The target was the YHS domain-containing protein from Klebsormidium nitens.

Target sequence: MAPKRPDFAENVIGDDNVALEGYSPVSIAHGKPTLGKEDITTTEGGIKYRFASEDELREFQQDPKRYIPAFGGWCAWHMYENEKMLPDYGHCKKAESGAELLFHADAEVNCLAIWNEAAGKLGEQQLMNRAEQNWQHYREAHGRGDNPEEA

Starting binder: QTLEELLAAVRRQRERLVAEYLAAGQKPENMSLARMSEDELREYARRLLAWKERQREWRELHGSANVAEAVPRSQ

The predicted pose of the binder on its target:
Amino acid sequence: MAPKRPDFAENVIGDDNVALEGYSPVSIAHGKPTLGKEDITTTEGGIKYRFASEDELREFQQDPKRYIPAFGGWCAWHMYENEKMLPDYGHCKKAESGAELLFHADAEVNCLAIWNEAAGKLGEQQLMNRAEQNWQHYREAHGRGDNPEEA
Amino acid sequence: QTLEELLAAVRRQRERLVAEYLAAGQKPENMSLARMSEDELREYARRLLAWKERQREWRELHGSANVAEAVPRSQ
Repeated sequence: MAPKRPDFAENVIGDDNVALEGYSPVSIAHGKPTLGKEDITTTEGGIKYRFASEDELREFQQDPKRYIPAFGGWCAWHMYENEKMLPDYGHCKKAESGAELLFHADAEVNCLAIWNEAAGKLGEQQLMNRAEQNWQHYREAHGRGDNPEEA
Repeated sequence: QTLEELLAAVRRQRERLVAEYLAAGQKPENMSLARMSEDELREYARRLLAWKERQREWRELHGSANVAEAVPRSQ
């Protein structure tokens, strides 16, 4: 089995590249992260997104960019630090730019809080610029067939 | 916190999340932690621990505010 060499830099899993561990990007954006259904899906850019209802699917299809999280669906704070980390899908925000951001959180650490504190000191766009630069590095590695974690 | 303590906490998180998926009628195989081998889970925990140690050191130097103040977007 080759789950250690994903075809995408994004946070996807399985042979059919299901994003966000199966959570609906629409429900996340609405603040109530809900696991999507296996049979309510669409594919965008080769990545399969699941939805909790047909209404959510229709909403996504009207403007997919509005709902697809930035930085491949990895924690935005870790991406700022040039690292990929699984998020907690309830710790999210819409950036000033309109981008949907996801953050890691556990019993000891809350990356949404860390991001907001840093944004207050440095400006959120500065955080976004560095995180985007790091994210493009990961994407370029996968776009040429390489996986940085295996290279 | 030691690697073994964090690894135990990560295993408990995996168990809780698997239960959540099953209660929702979903296959836990779509959950990243559920697909990790023991070696992969240990590497995940090692990376998370190293990151937490760097965050702790940074906050001690800068006197940062309590990170628990940020509230997740939820209903």

All structures and binding effects here were predicted from modelled interfaces, not measured.

The first mutant swapped the binder's K to W at position 27, Y to F at 44 and S to Y at 64. K27 had grazed target E38, Y44 had rested on target M85 and L86, and S64 had hydrogen-bonded to target E117. Computationally, it bound far less favorably than the starting design. No reliable pose emerged, so the cause stayed unclear.

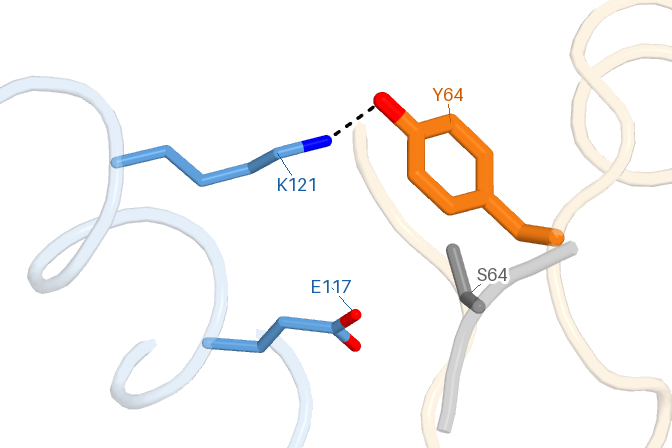
S to Y at 64 near target E117 and K121, with the old side chain gray, the new orange and target residues blue. Only one of the repeated predictions is pictured each time, with dashes for its possible hydrogen bonds; only those that persist from model to model count as bonds in the text.

Next came A to Q at 24, K to L at 27, A to K at 65 and P to Y at 72. The first three had brushed target L35, E38 and E117, respectively. The prediction: a much worse binder. It had no trustworthy pose, although only peripheral residues had changed.

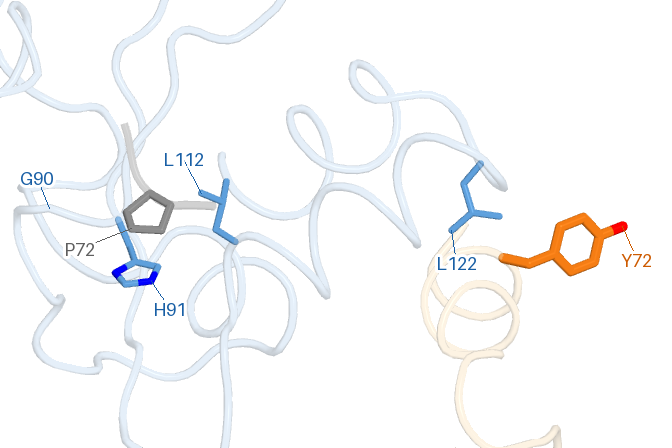
P to Y at 72, overlaid on the earlier pose, with target H91, L112 and L122.

Another mutant combined Q to G at 1, R to L at 35, W to Y at 51 and Q to M at 55. Q1 had hydrogen-bonded to target E108, and R35 had touched target I13. In helix 2, W51 had nestled against target W77, H78, V109 and C111 and, like Q55, bonded to target E81. With these swaps, affinity was expected to fall sharply. The pose was uncertain, but tyrosine may have been too small for tryptophan's site.

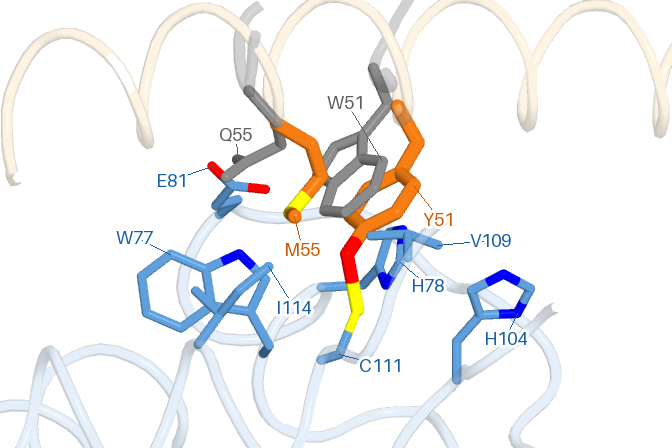
W to Y at 51 and Q to M at 55, with target W77, H78 and E81.

Then came M to W at 31, S to H at 32, R to W at 47 and R to N at 73. Only S32 had been firmly engaged, bonding to target E21 and touching target L86. In predicted standing, this set fell far below the running best. No dependable pose explained why.

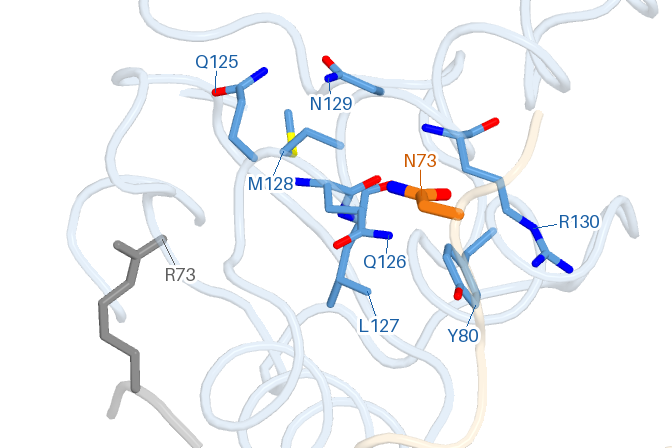
R to N at 73, overlaid on the earlier pose, with target Y80 and R130.

The next swaps were E to S at 29, M to F at 31, L to I at 33 and E to F at 40. The first three, in a loop, had skimmed target I13, E21 and L86. In a word, the prediction was worse, and by far. The model could not place this binder confidently.

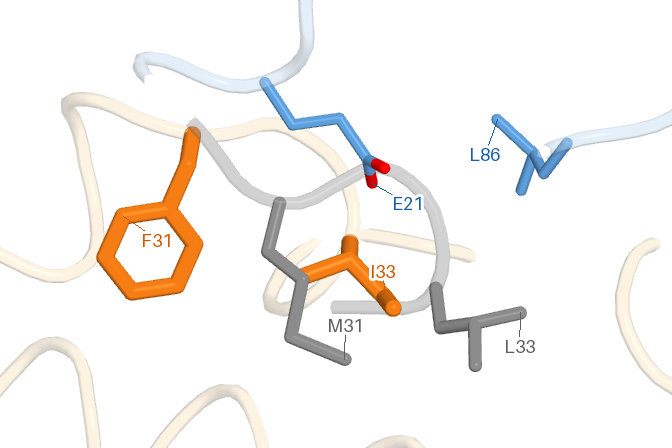
M to F at 31 and L to I at 33, overlaid on the earlier pose, with target E21 and L86.

L to K at position 17 changed a helix 1 residue with no steady partner. Computationally, this mutant bound more favorably and became the running best. The lysine hydrogen-bonded to target Y23, and binder A24 settled against target L35. A long, polar side chain apparently reached what leucine could not.

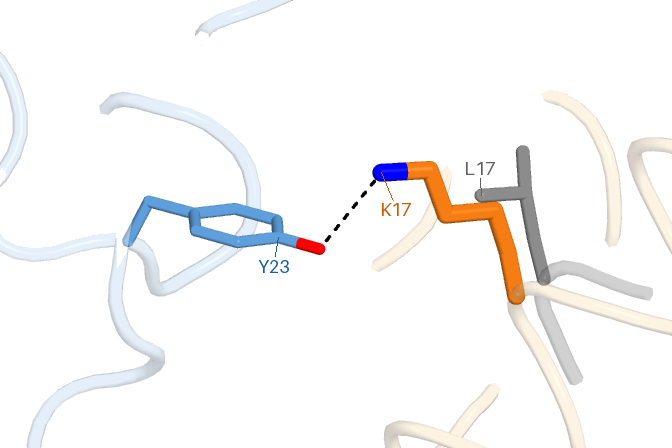
L to K at 17, with target Y23.

Onto that design went Q to P at 26, M to F at 31 and W to Y at 51. Q26 had engaged target L35, G36 and R50, M31 very little, and W51 the patch around target H78. The forecast: a far weaker binder. No pose was convincing, though proline would have lacked glutamine's hydrogen-bonding amide.

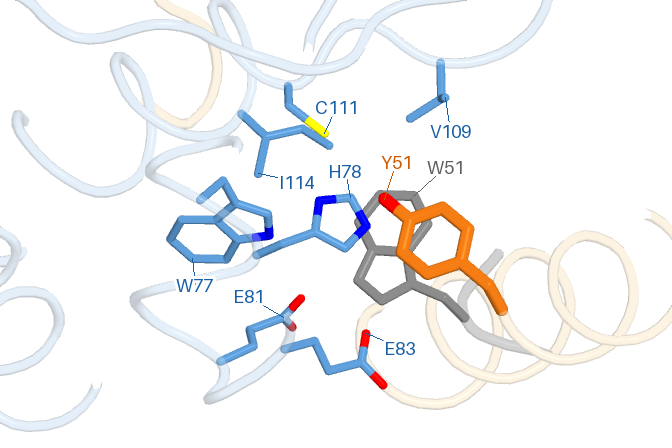
W to Y at 51, overlaid on the earlier pose, with target H78, E81 and V109.

Next were Y to D at 21, R to F at 47, R to E at 54 and E to L at 69. Y21 had bonded to the backbone of target E21, and R54 had paired with target E83; the others had no steady partners. With this set, predicted affinity dropped steeply. The pose was unresolved, but new acids near target glutamates plausibly caused repulsion.

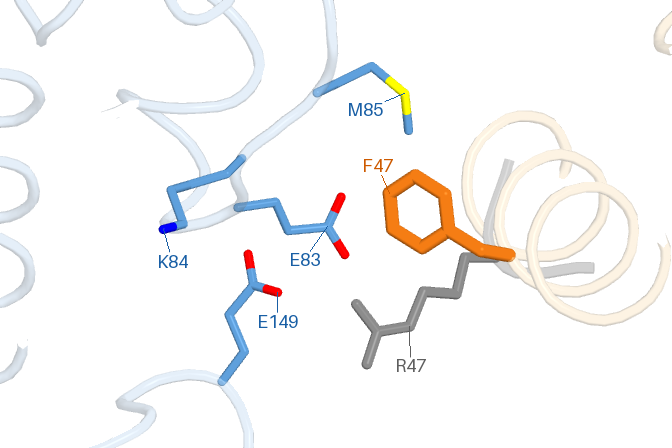
R to F at 47, overlaid on the earlier pose, with target E83, K84 and M85.

Another mutant carried N to V at 30, S to R at 32, W to R at 58 and V to I at 71. Only S32 had held firm contacts, with target E21 and L86. In predicted standing, it outperformed the running best and replaced it. V30 lay against target V18 and E21, R32 added hydrogen bonds to target N11 and V12, and R58 formed a salt bridge with target E81. Better packing and charge pairing probably helped, though no swap was isolated.

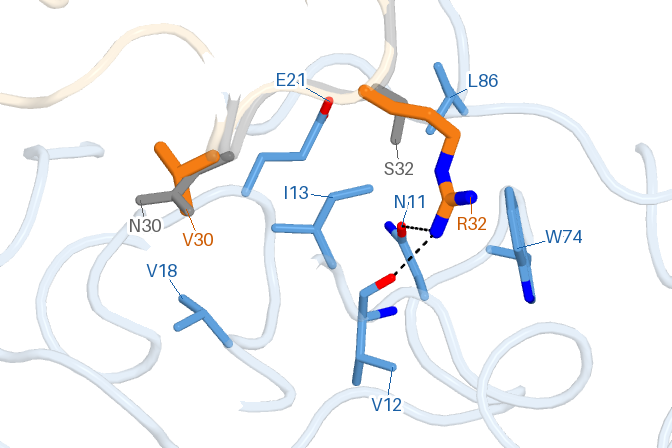
S to R at 32 and N to V at 30, with target N11, V12, V18 and E21.

Then came K to V at 27, V to I at 30, Q to E at 55 and R to L at 73. V30 had sat on target V18 and E21, while Q55 had grazed target W77, E81 and I114. Summed up briefly, the prediction was much worse. The pose shifted, I30 lost contact, and E55 landed near target E81, where like charges probably repelled.

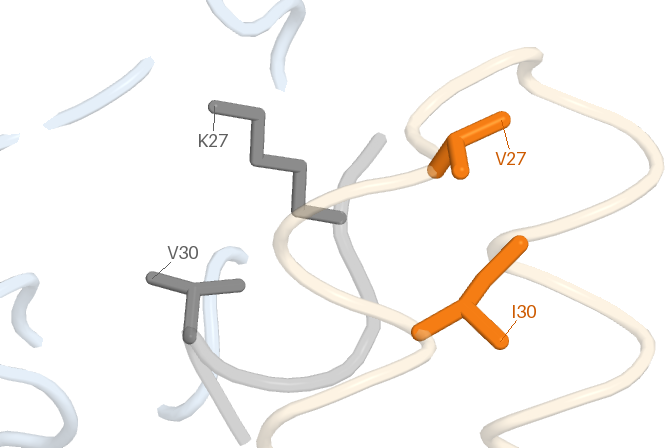
V to I at 30 and K to V at 27, with the old binder overlaid on the new pose and no target residue nearby.

The following mutant swapped M to S at 31, Q to H at 55 and P to A at 72. M31 had brushed target E21, Q55 had been similarly loose, and P72 had no steady partner. Computationally, it bound more favorably and became the running best. S31 hydrogen-bonded to target E21, which also gained a salt bridge from binder K17, and H55 leaned on target I114. Any of these might have contributed.

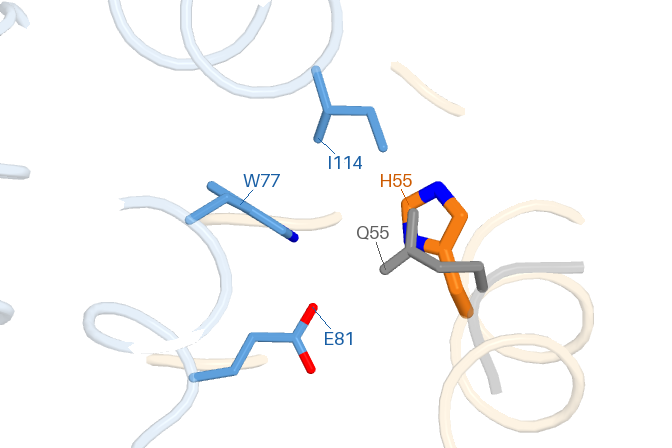
Q to H at 55, with target W77, E81 and I114.

Next came K to P at 17, Y to H at 21, L to H at 48 and E to D at 69. K17 and Y21 had held target E21, L48 had covered target M85 and H104, and E69 had paired with target K121. The prediction: a far worse binder. H48 bonded to target H104, but positions 17 and 21 both released target E21. Proline may also have distorted helix 1.

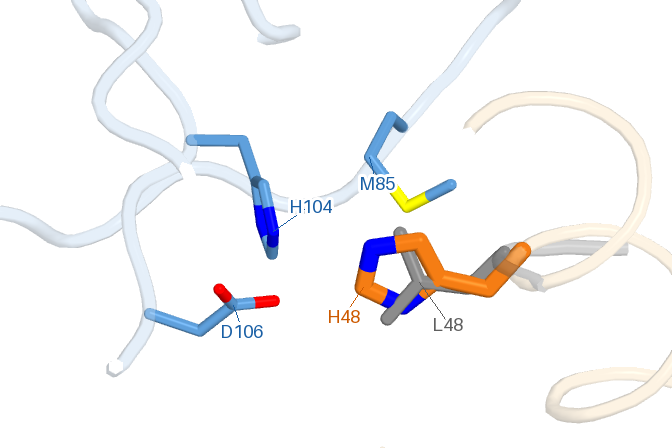
L to H at 48, with target M85, H104 and D106.

Another set was K to I at 17, E to K at 29, L to F at 33 and E to D at 69. K17 and E69 had made those same salt bridges, E29 a backbone bond with target D15, and L33 only glancing contacts. With these swaps, affinity was expected to hold steady, and the running best stayed. Those bonds vanished, but F33 packed against target L86, perhaps compensating.

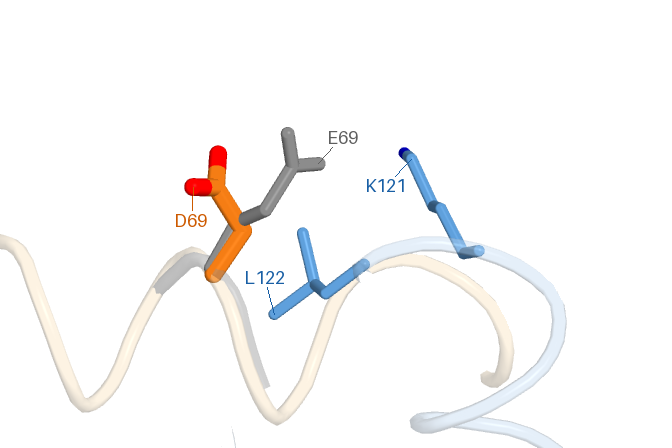
E to D at 69, with target K121 and L122.

V to W at position 30 replaced the loop residue lying on target V18 and E21. In predicted standing, it roughly matched the running best and was not kept. Tryptophan covered target V18 and R50, while binder K17 and S31 lost their bonds to target E21, seemingly an even trade.

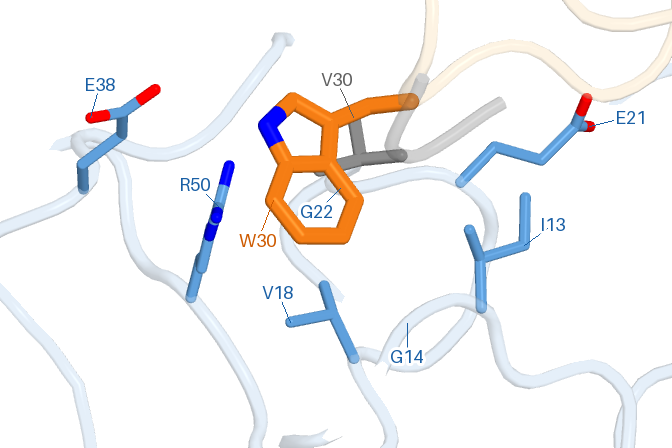
V to W at 30, with target V18, E21 and R50.

Then came R to Q at 32, R to L at 35, Y to W at 44 and L to V at 48. R32 had bonded to the target backbone at N11 and I13, R35 had paired with target D15, and Y44 and L48 had shared target M85. In a word, the prediction was neutral, so nothing carried forward. Q32 bonded to target N11, L35 touched target I13, and W44 and V48 still covered target M85, which probably preserved the fit.

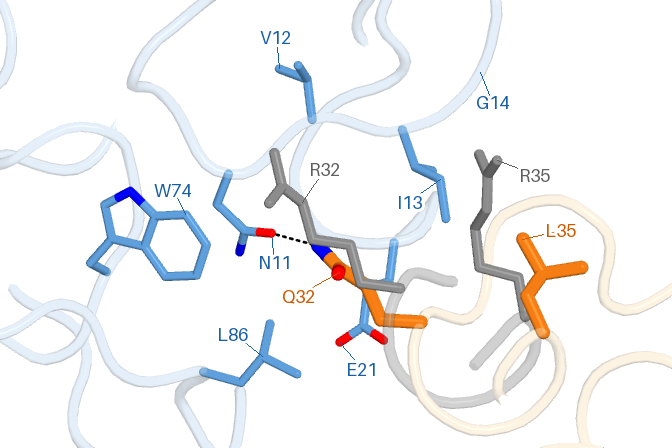
R to Q at 32 and R to L at 35, with target N11, I13 and E21.

The next mutant had L to Y at 48, S to N at 64 and A to L at 72. L48 had touched target M85 and H104, S64 had bonded to target E117, and A72 had grazed target Y80 and R130. Computationally, it bound less favorably than the running best. Y48 added hydrogen bonds to target H104 and D106, but binder K52 lost its bridge to that aspartate, and N64 scarcely reached target E117. The new bonds may have displaced better ones.

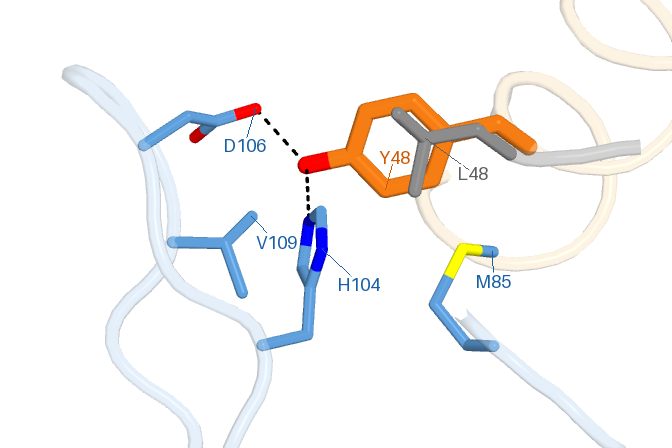
L to Y at 48, with target M85, H104 and D106.

E to N at position 29 altered the loop residue whose backbone bonded to target D15. The prediction: no real change in binding, and the swap was dropped. Asparagine also bonded to target D15, likely exchanging one contact for an equivalent.

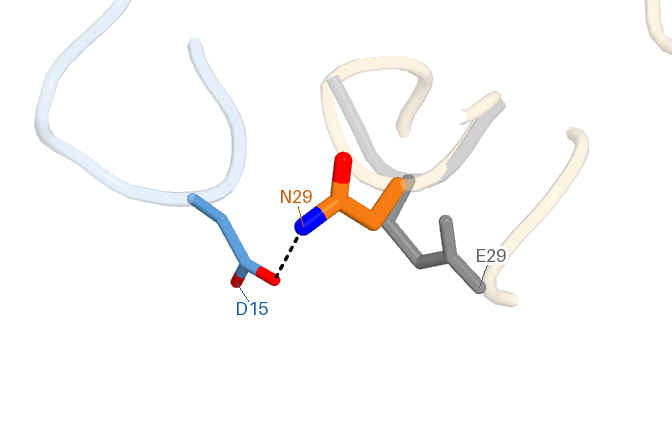
E to N at 29, with target D15.

Another mutant swapped Y to F at 21, L to W at 48 and K to W at 52. Y21 had bonded to target E21, L48 had touched target M85 and H104, and K52 had bridged target D106 and E108. With these, predicted affinity fell steeply. W48 kept its packing, but the hydrogen bond and both salt bridges disappeared, probably the costly part, as F21 had no hydroxyl and W52 no charge.

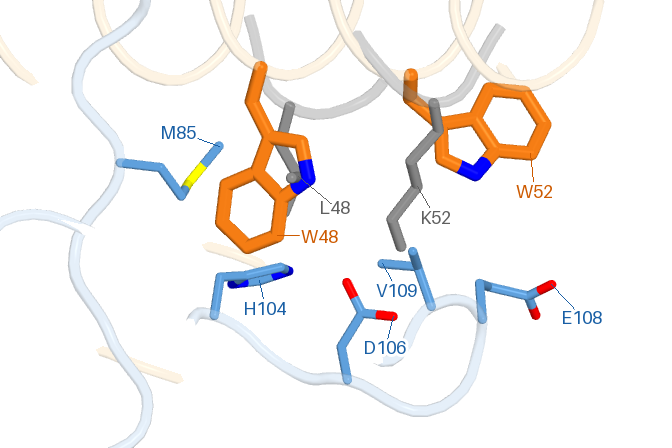
L to W at 48 and K to W at 52, with target M85, H104, D106 and E108.

The overall best, predicted to bind far better than the start, carried K17, V30, S31, R32, H55, R58, I71 and A72.

Final binder: QTLEELLAAVRRQRERKVAEYLAAGQKPEVSRLARMSEDELREYARRLLAWKERHRERRELHGSANVAEAIARSQ

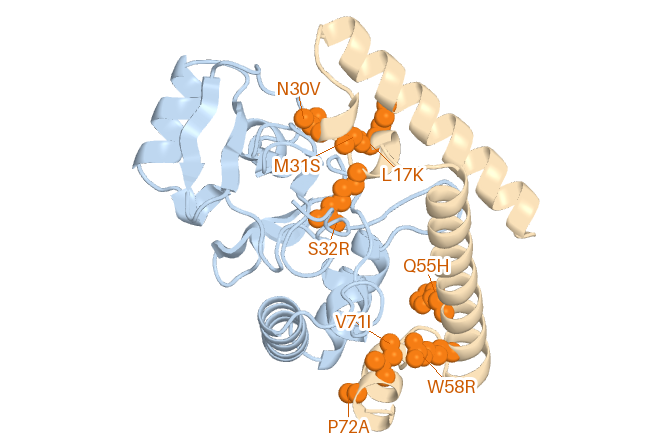
The final complex, with the target pale blue, the binder pale orange and changed side chains as orange spheres.

The predictions favored a binder with tryptophan at 51, an aromatic at 44 and an aliphatic residue at 48, covering target H78, M85, L86 and V109. Around these, they favored positive side chains at 52, 54 and 58, facing target D106, E108, E83 and E81. Near target E21, they preferred tyrosine at 21, a hydrophobic residue at 30 and a long polar one at 32. Lysine at 17 was the only swap predicted to help on its own.

They disfavored proline at 17, acids at 54 or 55, rings at 48, and replacing binder Y21, W51, K52 or S64. Those swaps always came in groups, so each warning remained an inference.